# Mutating a nanobody against a DUF3805 domain-containing protein

The site on this DUF3805 domain-containing protein, from an Acidobacteriota bacterium, poses a mixed chemical problem. Leucines and aromatic rings from a helix and neighboring strands lie beside hydroxyls and charges of both signs. A binder has to cover the oily surface without leaving polar groups buried and unpaired. All structures and binding effects described here were inferred by computation, not observed.

Target sequence: MPVLTDPMGWFTVEVPDGWNRHTEDCVTTLRSPRGIGLLYLSAARHSRGRQDSFGGADFLSRFLRSLGLEVEESEIALTPGLGCRIYTYARRTESAHWTFWSVTDDETALLMSYACSLAELGRESEEVEGIVRSARLYHSAPLH

Starting nanobody (VHH): EVQLVESGGGLVQAGGSLRLSCVASGITIRLSFLAWYRQPPGNERDWVATIDGSGTNYADSVKGRFTVSRDNAKNTLYLQMNSLEPEDTATYYCWDELTEIWGQGTLVTVSS

Folding the sequences together gives this model.
């Protein structure tokens, strides 16, 4: 399974063969060749000690607020990842189903969002969940 | 408070051009599914164009004449409308799919 590597070296994910990828303004978009839904990826890393933690449900809820959503921390689920924690929130609109993730090790956070039409819900959920579960975060890139 | 505010509408002769803007506040638009819709007088809202992370898409009636774009630094969505026709007369709305918020609309009138 192909590995997508962040240009800054902050994360990797495993992406199924044939999925299209596009990067603009440090946001990467993934879409299967069937064109079912869109998976967005972006990363953040602390460069100073005074910023809010990437840990906990609070970080994901603050990200969701920046998208216009008011979400209580109690609505955010936590599962383990590969040396990291995965926070999850799902939302249904009249036309689409959205899932949001924050994958974090308290220094780096990978933010992901997935959307598909309600009619297509579930058609690629195993593949998308596989991408999310494959995420690895890197503490520092080696100096060259 | 989340708001979408359209501007740039007006009266233009057929064959002319206009650029519409939609300024977002209270949300960050760079990760959203954003769209332009239009409502001709006495009719339903029709989809015009969409921009998301995978690119842009257009209704057949505007393809080649209209271009949707965004400026993430200004949190603004644009619709460049060229080769305008009287059938393009409508109130134009921007829309954010995730929050389901509509703008207030800006009227475009294309005269013969």
């Amino acid at each position: 399974m192909p590995v997508l590597t962040d240009p800054m070296g902050w994360f990797t994910v495993e992406v199924p063969d044939g999925w299209n990828r596009h990067t603009e303004d440090c946001v990467t978009t993934l879409r299967s060749p069937r064109g079912i839904g869109l998976l967005y990826l972006s990363a953040a890393r602390h460069s100073r000690g005074r910023q809010d933690s990437f840990g906990g449900a609070d970080f994901l809820s603050r990200f969701l607020r920046s998208l216009g959503l008011e979400v209580e921390e109690s609505e955010i689920a936590l599962t383990p990842g590969l040396g990291c924690r995965i926070y999850t929130y799902a939302r249904r609109t009249e036309s689409a189903h959205w899932t949001f993730w924050s994958v974090t090790d308290d220094e780096t956070a990978l933010l992901m969002s997935y959307a598909c039409s309600l009619a297509e819900l579930g058609r690629e959920s195993e593949e998308v969940e596989g991408i999310v579960r494959s995420a690895r975060l890197y503490h520092s890139a080696p100096l060259h | 408070e989340v708001q979408l505010v359209e501007s740039g509408g007006g009266l233009v002769q057929a064959g002319g051009s206009l650029r519409l803007s939609c300024v977002a506040s209270g949300i960050t638009i760079r990760l959203s599914f954003l769209a332009w819709y239009r409502q001709p007088p006495g009719n339903e809202r029709d989809w015009v164009a969409t921009i998301d992370g995978s690119g842009t898409n257009y209704a057949d009636s505007v393809k080649g004449r209209f271009t949707v774009s965004r400026d993430n630094a200004k949190n603004t969505l644009y619709l460049q409308m060229n080769s305008l026709e009287p059938e393009d007369t409508a109130t134009y709305y921007c829309w954010d799919e995730l929050t389901e918020i509509w703008g207030q609309g800006t009227l475009v009138t294309v005269s013969s």

Numbering runs sequentially along each chain and follows no antibody scheme.

In the starting model, the binder's CDR1 lay against the target helix at F63, S66 and L67 and reached Y40 and W98 on the strands. CDR2 met target L38 and Y40, while CDR3 spanned the hydrophobic patch and the polar stretch from target R91 to S95. Each round was compared with the parent sequence, the best design up to that point.

## Round 1: I27->H/S54->G

Binder I27, in CDR1, rested on target L67, and S54, in CDR2, grazed target T29, R31 and L38. Applied to the starting sequence, I27->H/S54->G was predicted to favor binding, and it became the parent sequence.

H27 covered both L67 and G68 of the target, while G54 still brushed R31 and L38. Binder T28 gained packing on L67, and binder R30 lost a hydrogen bond to the target's D25 backbone. A flat imidazole may suit the exposed backbone at the helix end, though neither mutation was tested alone.

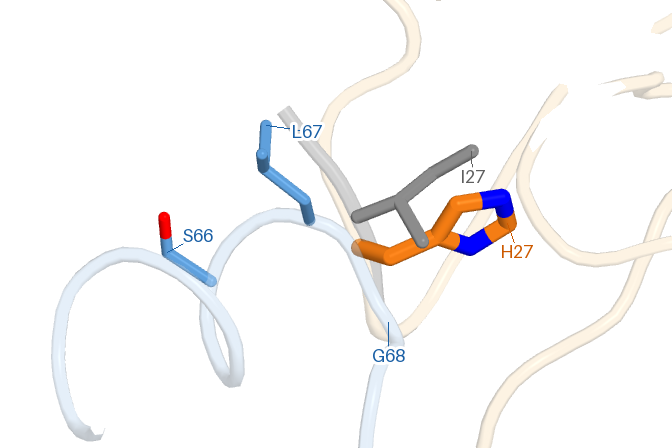
I27->H beside target S66, L67 and G68, with the old side chain gray, the new one orange and target residues blue. Each close-up shows one of several predicted models, with close polar atoms joined by dashes; the text follows the consensus of the predictions, so the two can differ.

## Round 2: T28->V/G54->R

Binder T28, in CDR1, made a backbone-to-backbone hydrogen bond with target S66 and packed against L67. G54 lay at the fringe of target R31 and L38. Our model estimated that T28->V/G54->R greatly diminished binding, so the parent stayed.

No reliable pose emerged. Valine keeps threonine's shape but lacks its hydroxyl, and arginine would bring bulk and positive charge near target R31. Either could have been responsible.

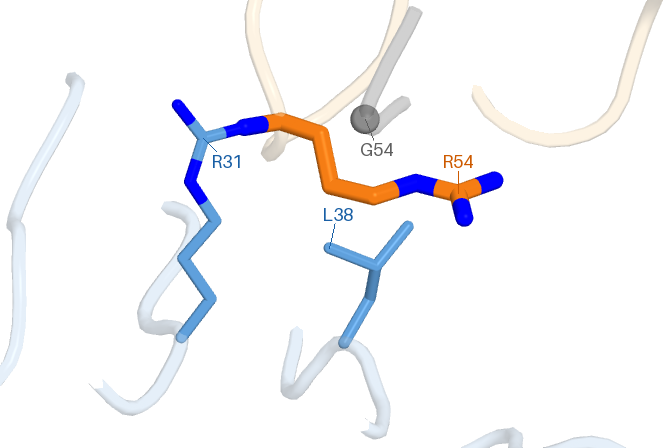
G54->R with target R31 and L38.

## Round 3: F33->Y/G54->S

Binder F33, in CDR1, sat against target W98 and A115, and G54 made only glancing contact with target R31 and L38. With F33->Y/G54->S in place, the binder was expected to bind about as well as before. The pair was not kept.

Y33 retained both contacts and added a hydrogen bond to the A115 backbone, while S54 just reached R31. The new bond may only have repaid the cost of taking a hydroxyl out of water.

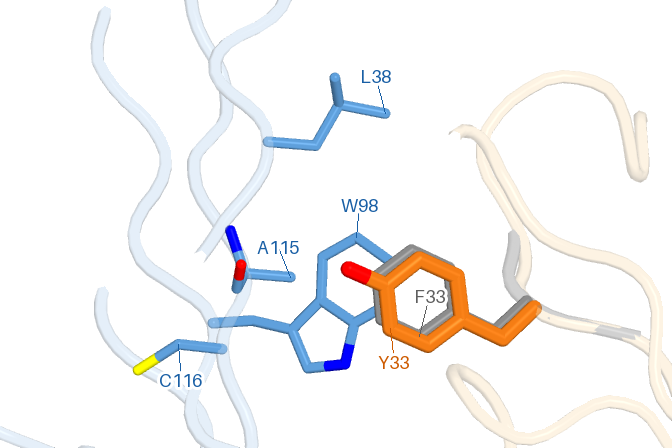
F33->Y with target L38, W98, A115 and C116.

## Round 4: L31->V

Binder L31, in CDR1, nestled among target Y40, F63 and L67. Applied to the parent sequence, L31->V was predicted to be roughly binding-neutral, and leucine was retained.

The shorter valine held Y40 and L67 but no longer reached F63. Binder F33 and D52 both picked up contact with target L38, which may have offset that loss.

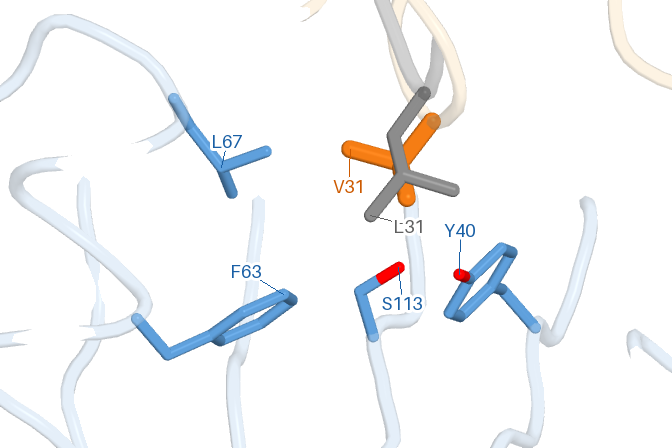
L31->V with target Y40, F63, L67 and S113.

## Round 5: H27->S/T99->M

Binder H27 covered target L67 and G68, and T99, in CDR3, also leaned on G68. Our model estimated that H27->S/T99->M sharply weakened binding, and both were discarded.

The complex could not be modelled with confidence. Serine would cover less of the helix end, while methionine might crowd the target loop. The two effects could not be separated.

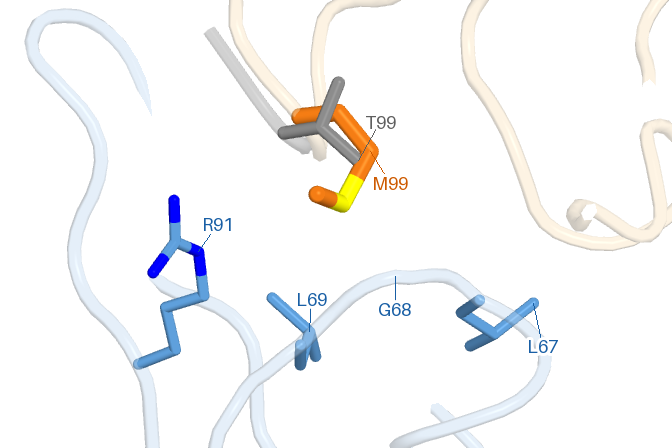
T99->M with target L67, G68, L69 and R91.

## Round 6: H27->S/E97->Y

Binder H27 lay over target L67 and G68. E97, in CDR3, hydrogen-bonded to target T93, S95, W98 and the A96 backbone, and also packed against T93. With H27->S/E97->Y in place, predicted binding was far poorer, leaving the parent unchanged.

There was no dependable pose to inspect. A carboxylate can accept hydrogen bonds from several directions, which a bulky phenol is unlikely to reproduce. However, H27->S was shared with the previous round and could also account for the loss.

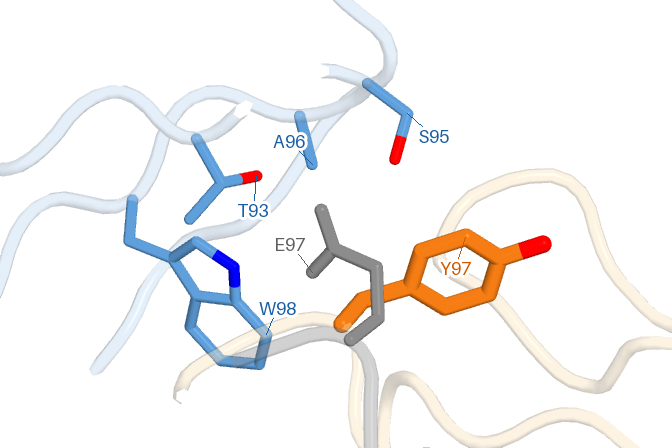
E97->Y with target T93, S95, A96 and W98.

## Round 7: L31->M/T99->E

Binder L31 touched target Y40, F63 and L67, and T99 touched target G68. Applied to the parent sequence, L31->M/T99->E was predicted to disfavor binding strongly and was dropped.

The variant found no well-defined placement. Methionine is hydrophobic but longer and more flexible than leucine, and glutamate would put a charge near backbone carbonyls at the helix end. Neither was tried singly.

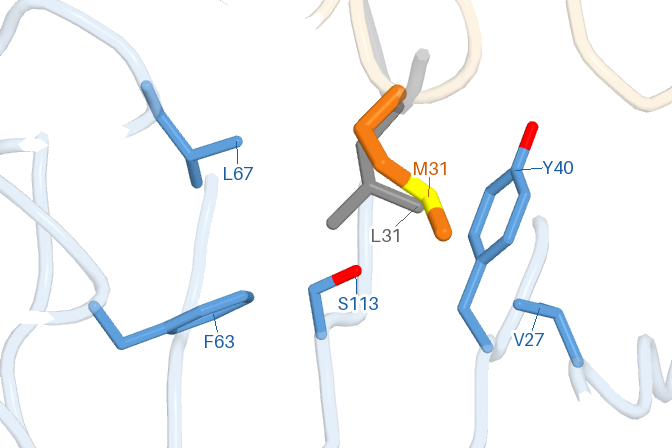
L31->M laid onto the parent's pose, with target V27, Y40, F63, L67 and S113.

## Round 8: T99->Y

Binder T99 rested against target G68, in the loop just past the helix. Our model estimated that T99->Y greatly diminished binding, so threonine stayed.

This mutation alone was enough to leave the pose uncertain. Methionine, glutamate and tyrosine differ in chemistry, but all reach farther than threonine and all appeared in variants that fared badly. Limited room is a reasonable inference, although only tyrosine was isolated.

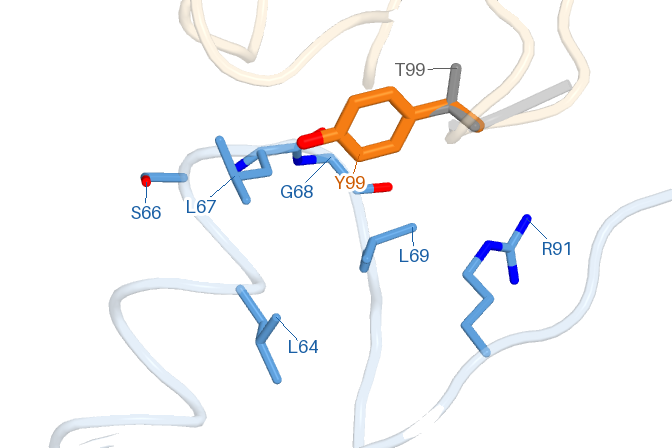
T99->Y laid onto the parent's pose, with target L64, S66, L67, G68, L69 and R91.

## Round 9: L98->F/E100->N

In CDR3, binder L98 sat among target L67, L69, W98 and F100, with its backbone hydrogen-bonded to target R91. Binder E100 formed a salt bridge with R91, packed on T93 and hydrogen-bonded to the backbone of E94, close to that residue's like charge. With L98->F/E100->N in place, the binder was expected to bind much more weakly. The parent was kept.

No credible complex was obtained. A rigid ring may not fit the hollow that leucine occupied, and asparagine would forfeit the salt bridge.

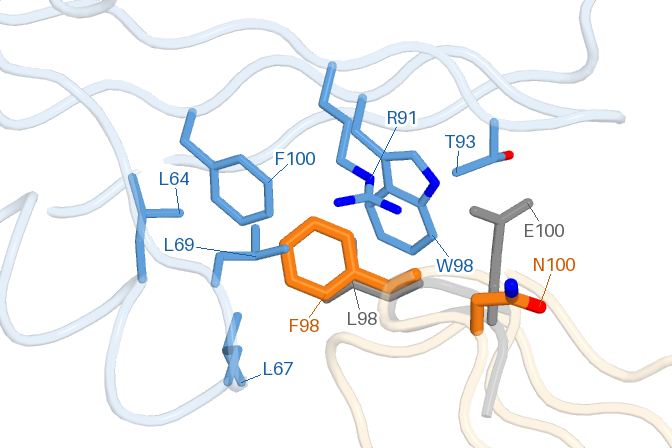
L98->F/E100->N with target L64, L67, L69, R91, T93, W98 and F100.

## Round 10: E97->H/E100->Q

Binder E97 bonded to target T93, S95, A96 and W98, while E100 paired with target R91 near E94. Applied to the parent sequence, E97->H/E100->Q was predicted to disfavor binding heavily and was rejected.

The binder's position was unresolved. Glutamine would relieve repulsion from target E94, but removing both carboxylates probably cost more in hydrogen bonding and charge pairing. The share of each mutation remained unknown.

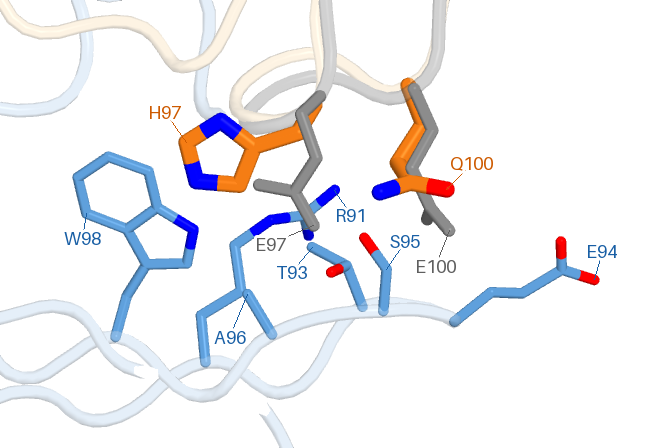
E97->H/E100->Q laid onto the parent's pose, with target R91, T93, E94, S95, A96 and W98.

## Round 11: G26->K

Binder G26, in CDR1, had no persistent contact with the target. Our model estimated that G26->K boosted binding, and K26 joined the parent sequence.

Lysine made no lasting contact either, so the contacts did not explain the gain. Replacing glycine might have restricted the loop's flexibility next to H27 and T28.

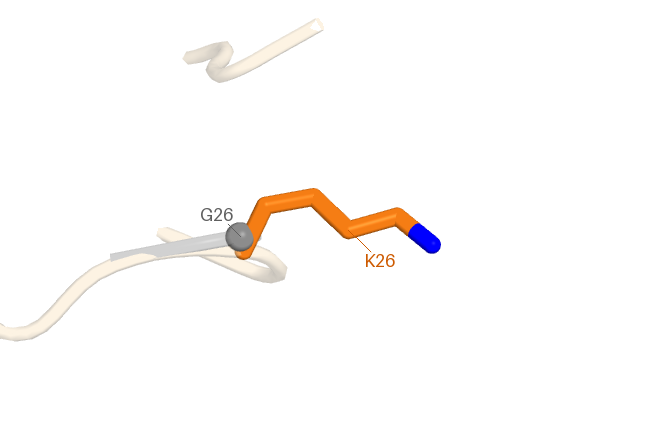
G26->K, with no target residue close enough to be drawn.

## Round 12: H27->I/D52->N

Binder H27 lay on target L67 and G68, whereas D52, in CDR2, had no stable partner on the target. With H27->I/D52->N in place, the binder was expected to bind less well, and neither mutation was carried forward.

I27 touched L67 but not G68, and binder T28 lost its packing on L67. N52 met target L38, while binder L31 gained target V27 and binder F33 gained target Y40. Poorer coverage of the helix end may have mattered, but the accompanying D52->N prevented a firm assignment.

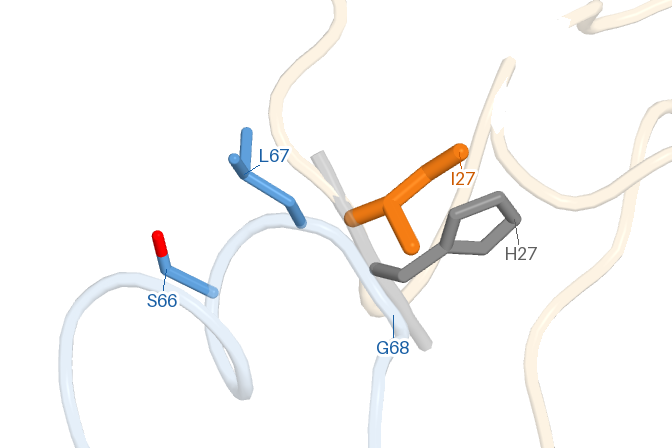
H27->I with target S66, L67 and G68.

## Round 13: F33->I/L98->N

Binder F33 contacted target W98 and A115, and binder L98 filled the space between target L67, L69, W98 and F100. Applied to the parent sequence, F33->I/L98->N was predicted to disfavor binding severely and was set aside.

Modelling gave no trustworthy pose. Asparagine would place a polar amide among largely hydrophobic side chains, a likely penalty, though this round alone could not exclude an effect of I33.

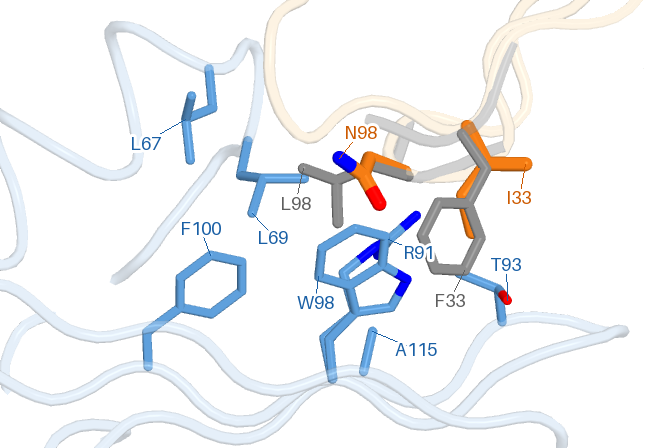
F33->I/L98->N laid onto the parent's pose, with target L67, L69, R91, T93, W98, F100 and A115.

## Round 14: D52->N

Binder D52 made no consistent contact with the target in the parent. Our model estimated that D52->N greatly diminished binding, so aspartate remained.

No clear pose was found, and the contacts offered no explanation. Oddly, the same mutation had fared less badly alongside I27. Round 12 therefore could not be read as evidence against isoleucine.

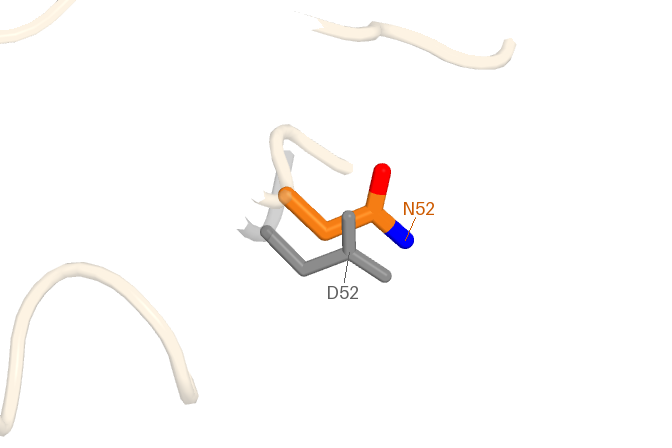
D52->N laid onto the parent's pose, with no target residue close enough to be drawn.

## Round 15: F33->I

The ring of binder F33 lay against target W98 and A115. With F33->I in place, predicted binding was about the same, and the parent was retained.

I33 kept W98 and gave up A115, suggesting that an aromatic ring was dispensable here. This pointed to L98->N as the main cause of the loss in round 13.

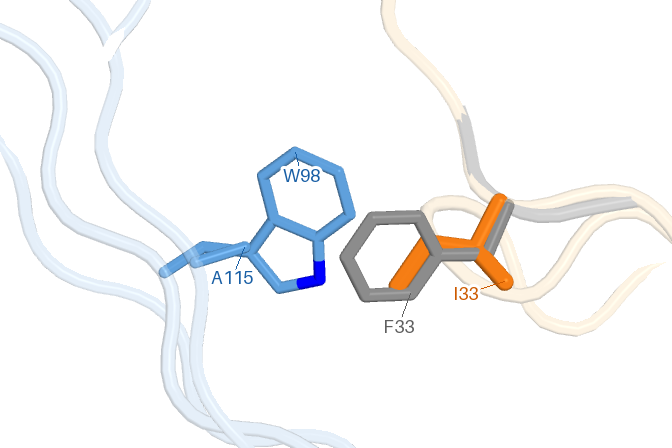
F33->I with target W98 and A115.

## Round 16: R30->S/F33->I

In the current parent's model, binder R30, in CDR1, hydrogen-bonded to the backbone of target D25, and F33 touched target W98 and A115. Applied to the parent sequence, R30->S/F33->I was predicted to favor binding, and both mutations were kept.

S30 had no regular target contact, and I33 packed only on W98. Since F33->I alone had been neutral, the gain probably came from R30->S, by itself or in concert with I33. Contacts did not account for it, though holding a long, flexible arginine in place may have cost more than its bond returned.

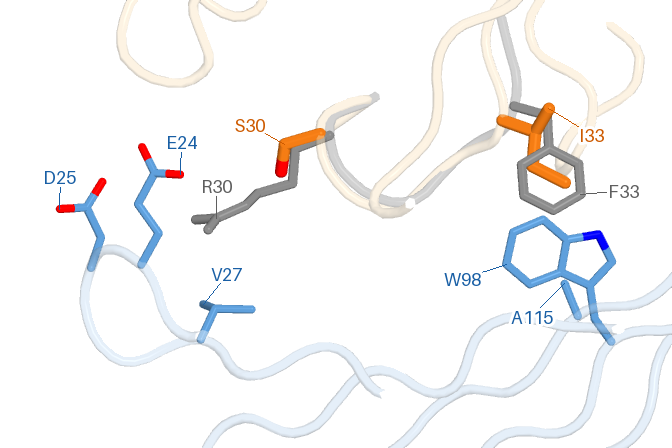
R30->S/F33->I with target E24, D25, V27, W98 and A115.

## The final design

The round 16 design was the best overall, carrying G26->K/I27->H/R30->S/F33->I/S54->G. It was predicted to bind far better than the start, with a confidently modelled interface.

Final sequence: EVQLVESGGGLVQAGGSLRLSCVASKHTISLSILAWYRQPPGNERDWVATIDGGGTNYADSVKGRFTVSRDNAKNTLYLQMNSLEPEDTATYYCWDELTEIWGQGTLVTVSS

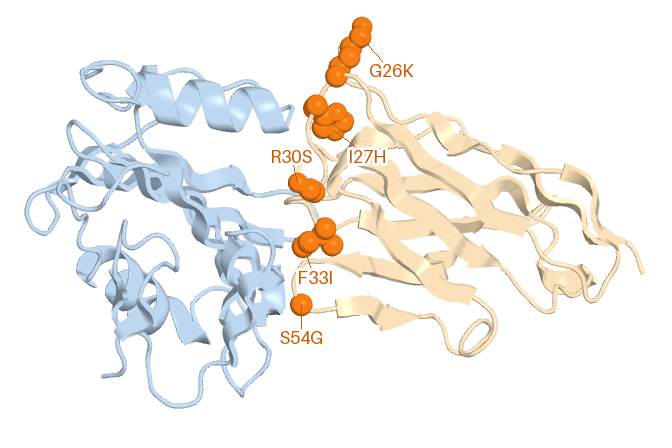
The final complex, with the target pale blue, the binder pale orange and side chains that differ from the start as orange spheres.

## What this target wants

The predictions favor keeping CDR3 intact. Binder L98 supplied an aliphatic side chain for the hollow formed by target L67, L69, W98 and F100. Binder E97 provided a carboxylate for the hydrogen-bond donors around target T93 and S95, and E100 paired with target R91. Compact T99 suited target G68. Evidence for the glutamates came only from paired mutations.

In CDR1, they favor H27 over target L67 and G68, the T28 backbone bond to target S66, and a branched hydrophobe at 31, either leucine or valine. Position 33 accepted phenylalanine, tyrosine or isoleucine against target W98. Away from the direct contacts, lysine at 26, serine at 30 and aspartate at 52 were preferred, for uncertain reasons.

The predictions argue against a polar residue at binder position 98, bulk at 99, loss of the CDR3 carboxylates and asparagine at 52. Extra contacts alone were a poor guide to predicted binding.